Researcher: The target is single-stranded DNA-binding protein from Mycoplasmatota.

Target sequence: MLNQVTLIGRLTHDPFVKTTEDGKKVSDIQIAVQRAFKNMDGLYETDFVSCSLWQGSAEIIENYCKKGSMVAIRGRLQTKRVELASNKTISVIELVGERVIHLSSTFKNAPSCPEEDA

Starting binder: QNDEETLEAFEEIVKEKAEESRDALEALLNMVEEEIEALKKAGASPRAIRHMERMRDIVIKYLAKQ

This is the structural model for those sequences.
């Protein structure tokens, strides 16, 4: 019963939170995740991972994150059946975020008090 | 939600990734350093910059153990 994924990356778009018909908050996000190794040109390639955030996790992403924000996601993989033309069904994998940690600073304004510490 | 809780959670992730790959920590360090530069260019507060610098220091700490 172990099913866990952890990734760190940056949001590719500003997050959008919607409310389902039964009143649940959801945000479908995409995270740009650099691979841990360089290609032949000395560059890190990027994977673009889709993730669904629900309820409190959706609220966190809306409140603290924008396009380009660094986030850490802990979540689970699950399967979803998708019906294709010709009555065929395929199984696709989706990531469901269970914990979102915003890693970018929440202070975006010009200096408010440059001498103060947290 | 507070800065200390965020840093603690981040350190747990970095510690786990240190067991997997030095390359992962190096990529993470690069990403964190890019964020620090972006904050400086945007004129972010010293508190915001220091928070991200603490994240950089965590990654360096675990790179040094390898």
């Amino acid at each position: 019963m172990l099913n866990q994924v952890t990734l760190i990356g940056r949001l590719t778009h500003d997050p959008f939170v919607k409310t389902t018909e039964d009143g649940k908050k959801v945000s479908d996000i995409q995270i740009a995740v650099q691979r841990a190794f360089k290609n032949m040109d000395g560059l890190y390639e990027t994977d673009f991972v889709s993730c669904s955030l629900w309820q409190g996790s959706a609220e966190i992403i809306e409140n603290y994150c924008k396009k380009g924000s660094m986030v850490a996601i802990r979540g689970r993989l699950q399967t979803k059946r998708v019906e294709l033309a010709s009555n065929k069904t395929i199984s696709v994998i989706e990531l469901v975020g269970e914990r979102v940690i915003h890693l970018s600073s929440t202070f975006k304004n010009a200096p408010s008090c440059p001498e103060e510490d947290a | 939600q507070n800065d200390e809780e965020t840093l603690e959670a981040f350190e747990e992730i970095v510690k786990e990734k240190a067991e997997e790959s030095r390359d992962a920590l190096e990529a993470l360090l690069n990403m964190v350093e890019e964020e620090i530069e972006a904050l400086k260019k945007a004129g972010a507060s010293p508190r915001a910059i220091r928070h991200m610098e603490r994240m950089r220091d965590i990654v360096i700490k675990y790179l040094a153990k390898q």

Modeller: Nothing here is measured; all structures and effects on binding are computed predictions.

Researcher: Does the first step, binder mutations F10→H and K17→R, raise, lower or preserve predicted binding?

Modeller: Lowers it. F10 rests on target I8 and L103, while K17 only grazes target T6. The variant cannot be placed reliably, but histidine plausibly suits that hydrophobic patch less than phenylalanine. The starting binder remains the parent sequence.

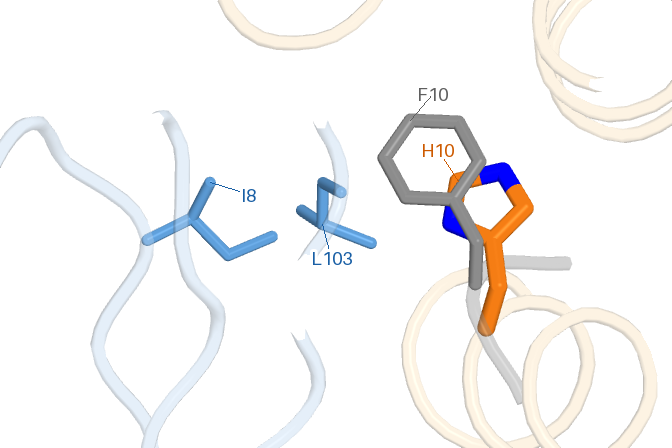
F10→H, with the old side chain gray, the new one orange, and target I8 and L103 blue. Only one of the repeated predictions is pictured each time, with dashes for its possible hydrogen bonds; the description keeps to bonds found in a majority of the models.

Researcher: What is the expected outcome of Q1→P with A24→V?

Modeller: Probably unchanged binding, so neither is kept. At the binder's tip, proline trades a hydrogen bond to target Y64 for packing against it. Position 24, in helix 2, only brushes target A36 either way, though the overall pose shifts.

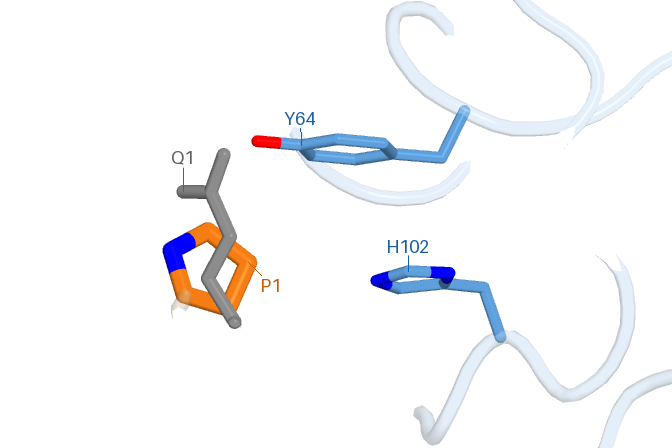
Q1→P beside target Y64 and H102.

Researcher: Is the E16→K, A27→F variant predicted to bind more strongly or more weakly?

Modeller: More weakly. E16 forms a salt bridge with target R74, and A27 just reaches target Q34. No dependable pose emerges for the variant. Lysine may repel the arginine, or the bulky ring may fit poorly.

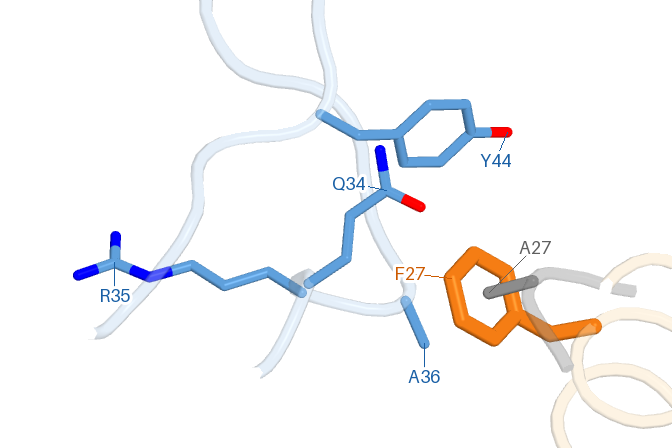
A27→F near target Q34, R35, A36 and Y44.

Researcher: Do A9→G and P46→T raise, lower or preserve modelled binding?

Modeller: They roughly preserve it, and the parent sequence stays. Glycine gives up most of alanine's contact with target I101, but binder T6 now meets that residue and binder Q1 meets target I60, perhaps compensating. Position 46, in helix 3, has no lasting target contact in either form.

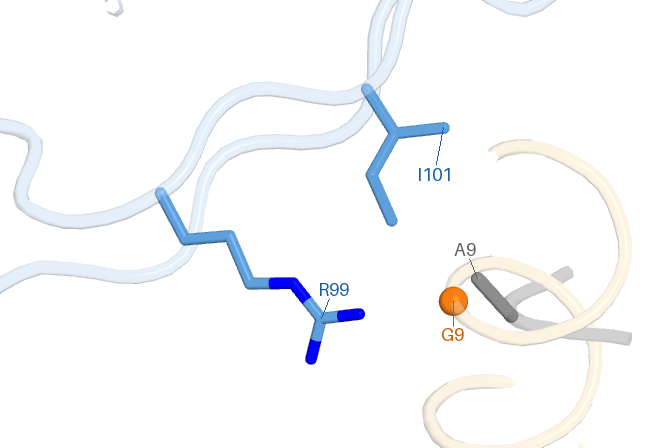
A9→G beside target R99 and I101.

Researcher: What should I expect from L28→K with R47→Q?

Modeller: Probably greatly diminished binding. L28 lies against target I8, and R47 against target F107. The variant's placement is uncertain, but putting a charge against a hydrophobic isoleucine is a likely cost.

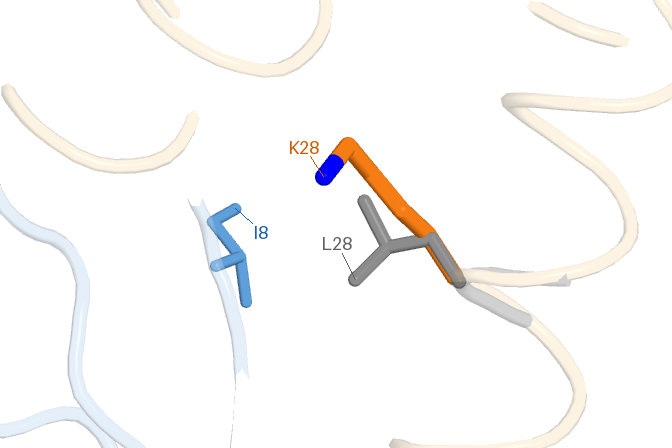
L28→K laid onto the earlier design's pose, beside target I8.

Researcher: Stronger or weaker predicted binding for A9→E with K17→F?

Modeller: Stronger, and this becomes the parent sequence. In helix 1, E9 keeps the contact with target I101 and adds packing and a salt bridge with target R99. Where K17 skimmed target T6, F17 settles on target I8. Both the charge pairing and the hydrophobic cover could contribute.

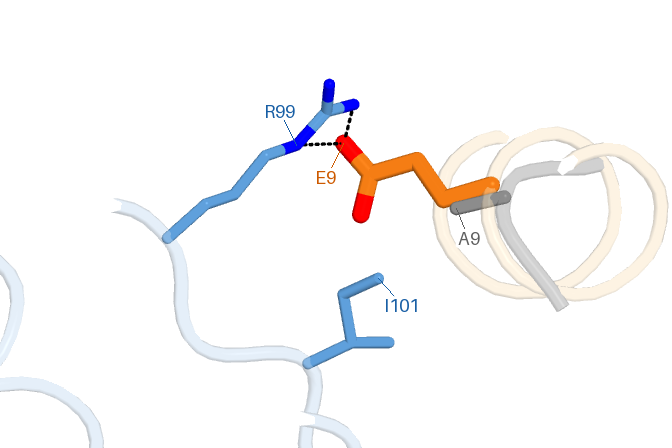
A9→E beside target R99 and I101.

Researcher: Do binder T6→I and E35→D raise, lower or preserve computed binding?

Modeller: They raise it greatly, and both join the parent sequence. Binder T6 touches target I101, and the more hydrophobic isoleucine reaches target H102 too. In helix 2, the shorter D35 retains the salt bridge to target R10, exchanging contact with target M70 for a hydrogen bond to target S104.

Binder Q1 also gains hydrogen bonds to target H102 and the V100 backbone, while binder M31 leaves target I8 and gains a backbone hydrogen bond to target R10. This wider network may explain the gain, though neither mutation can be credited alone.

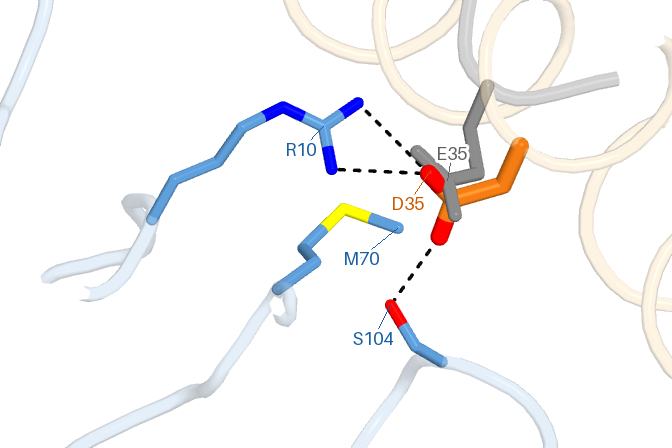
E35→D among target R10, M70 and S104.

Researcher: What is the expected outcome of Q1→H with D23→L?

Modeller: Probably much diminished binding. H1 lies against target Y64, losing glutamine's hydrogen bonds to target V100 and H102. L23 keeps little of aspartate's contact with target A36, and binder I6 leaves target I101. A loosened N-terminus may be much of the cost.

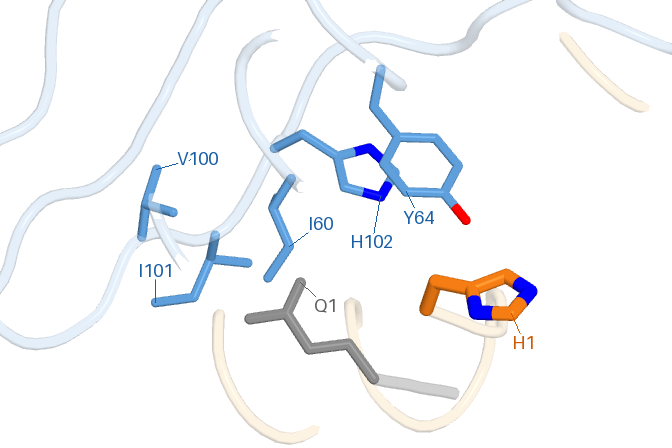
Q1→H with target I60, Y64, V100, I101 and H102.

Researcher: Which word fits predicted binding for F10→G with V32→W, stronger or weaker?

Modeller: Weaker, by a wide margin. Glycine removes the ring that covers target L103. W32 reaches that leucine while keeping valine's contact with target M70, yet binder Q1 loses both hydrogen bonds and I6 loses target I101. Glycine may also destabilize helix 1.

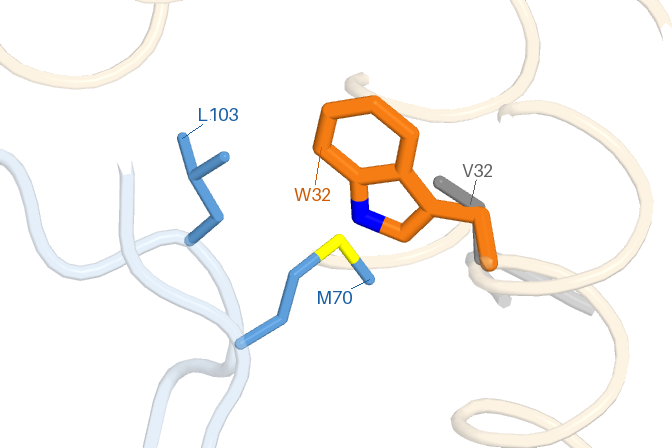
V32→W beside target M70 and L103.

Researcher: Do L28→M and E34→L raise, lower or preserve predicted binding?

Modeller: They lower it sharply. Methionine hardly reaches target I8, where L28 sits snugly, and the uncharged L34 cannot replace glutamate's salt bridge to target R10. Helix 2 thus gives up both a hydrophobic and a charged contact, and either could matter.

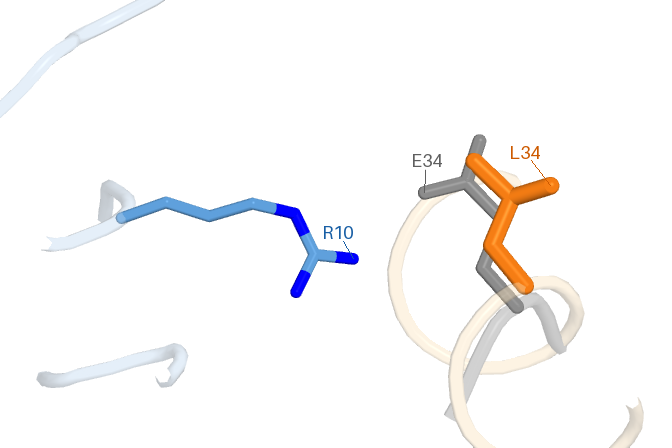
E34→L beside target R10.

Researcher: What is expected of E12→F with D35→E?

Modeller: Probably far poorer binding. F12 leans on target R74, which E12 only grazes. E35 still bonds to target R10 and S104, and adds packing against target M70 and S104. Elsewhere, binder A27 replaces D23 against target A36 and R47 meets target F107, but M31 leaves target G9 and E34 loses its salt bridge. The longer acid may disturb the fit around target R10, although its effect isn't isolated.

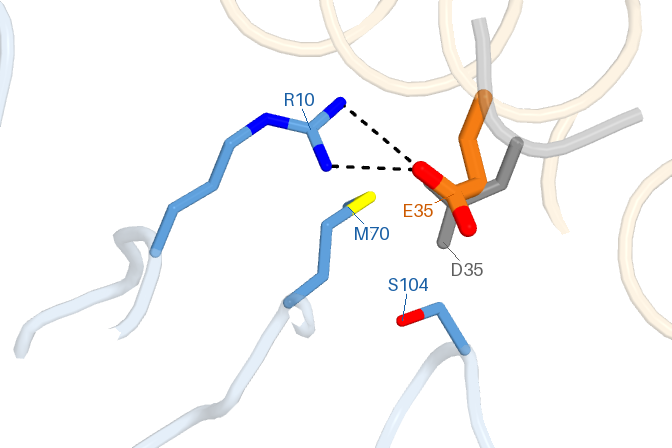
D35→E among target R10, M70 and S104.

Researcher: Stronger or weaker modelled binding for D23→E with M55→G?

Modeller: Much weaker. Position 23 largely withdraws from target A36, and position 55 from target L103. Binder I13 picks up target I101 and M52 picks up target L103, but Q1, I6 and D35 lose their links to target V100, I101 and S104, respectively. Removing methionine may leave a hollow and loosen helix 3.

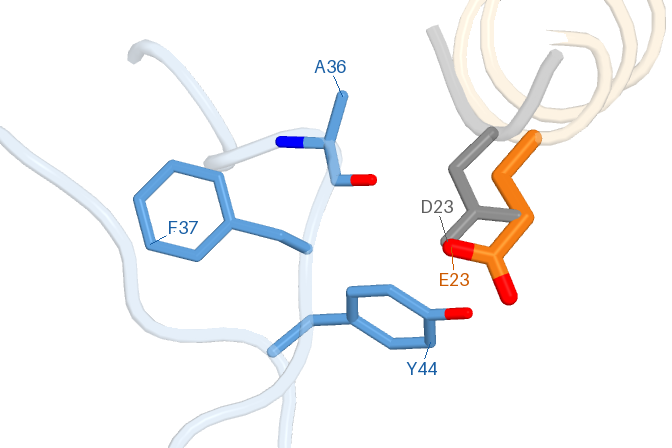
D23→E near target A36, F37 and Y44.

Researcher: Do E9→A and F17→W raise, lower or preserve computed binding?

Modeller: They lower it. Alanine still touches target I101 but forfeits the salt bridge to target R99. W17 stays on target I8, while binder I13 loses its contact there, possibly crowded out by the larger ring.

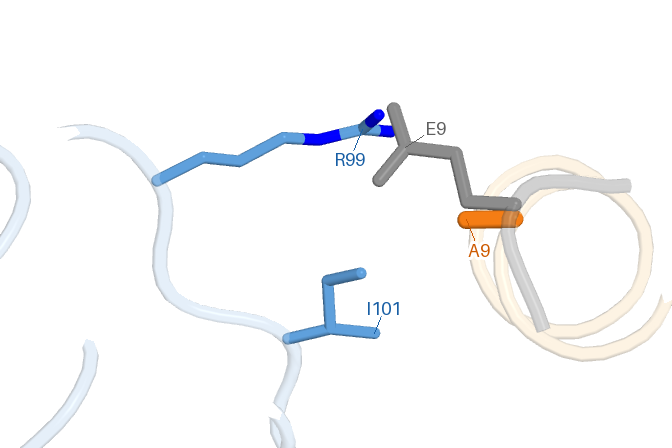
E9→A beside target R99 and I101.

Researcher: What is the expected outcome of A24→M with L28→Y?

Modeller: Probably greatly diminished binding. Position 24 remains at the fringe of target A36. Y28 keeps leucine's contact with target I8, but binder F17 loses it, even as F10 gains it and I6 reaches target L103. Tyrosine may be too bulky for this shared patch.

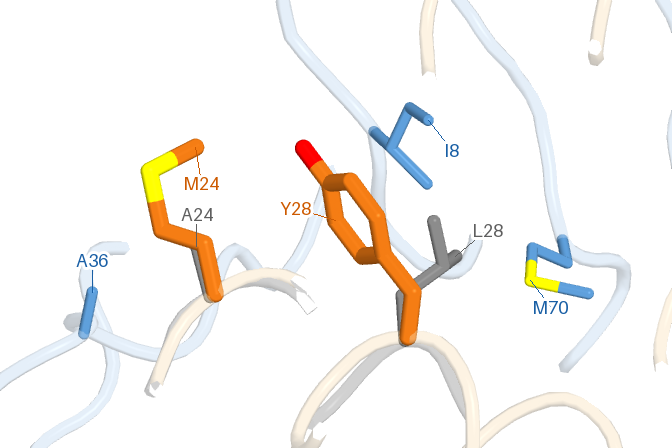
L28→Y and A24→M with target I8, A36 and M70.

Researcher: Is predicted binding stronger or weaker with Q1→W and M31→Q?

Modeller: Weaker. W1 spreads over target R99, I101 and H102 in place of two hydrogen bonds. Q31 keeps the backbone hydrogen bond to target R10 and adds another, but loses methionine's packing against target G9, R10 and M70. Binder H51 gains a hydrogen bond to the target L103 backbone, while E34 loses its salt bridge and A48 and M52 release target S105. The new contacts apparently fail to repay the old.

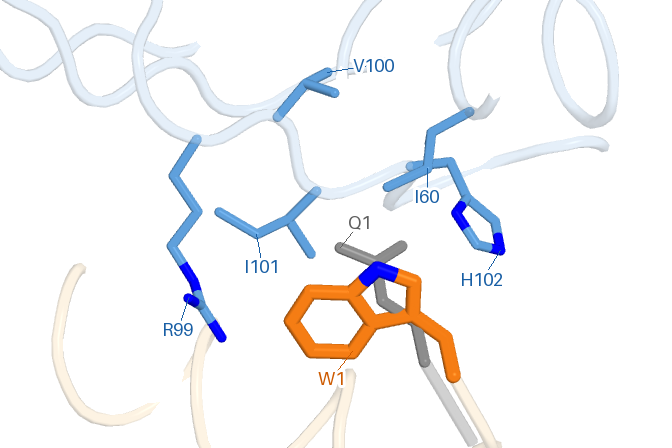
Q1→W with target I60, R99, V100, I101 and H102.

Researcher: Do A48→L and M52→Y raise, lower or preserve predicted binding?

Modeller: They lower it greatly. In helix 3, L48 loses alanine's backbone hydrogen bond to target S105. M52 lies across target S104 and S105, whereas Y52 touches and hydrogen-bonds to S104 only. Binder Q1, I6 and D35 also lose their links to target V100, I101 and S104, respectively. The added bulk may pry the binder from its seat.

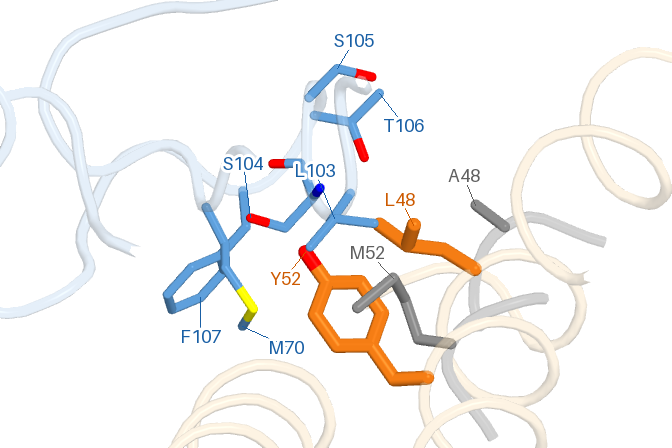
M52→Y and A48→L with target M70 and the loop from L103 to F107.

Researcher: Which design comes out best overall?

Modeller: The one carrying T6→I, A9→E, K17→F and E35→D. It is predicted to bind far better than the start, with a confidently modelled interface.

Final binder: QNDEEILEEFEEIVKEFAEESRDALEALLNMVEEDIEALKKAGASPRAIRHMERMRDIVIKYLAKQ

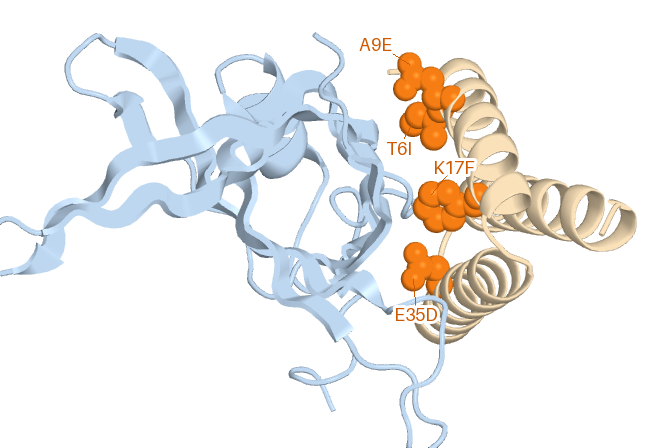
The whole final complex, with the target pale blue, the binder pale orange and side chains that differ from the start as orange spheres.

Researcher: What does this target want from a binder?

Modeller: The mutations come in pairs, so preferences at single positions are inferences. The predictions favor a closely fitted hydrophobic centre: binder I13, F17 and L28 on target I8; M31 and V32 on target M70; F10 and M55 on target L103; and I6 on target I101.

Around it, they favor acids facing the target's arginines: E9 for R99, E16 for R74, and E34 with the short D35 for R10. Glutamine suits binder position 1, hydrogen-bonding to target V100 and H102, and a small A48 and flexible M52 suit the target loop at S104 and S105.

They disfavor charged or polar replacements in the centre, glycine in place of large hydrophobic side chains, removing or reversing those acids' charges, and extra bulk at binder positions 28, 48 and 52. A new contact is a poor trade when it unseats several others.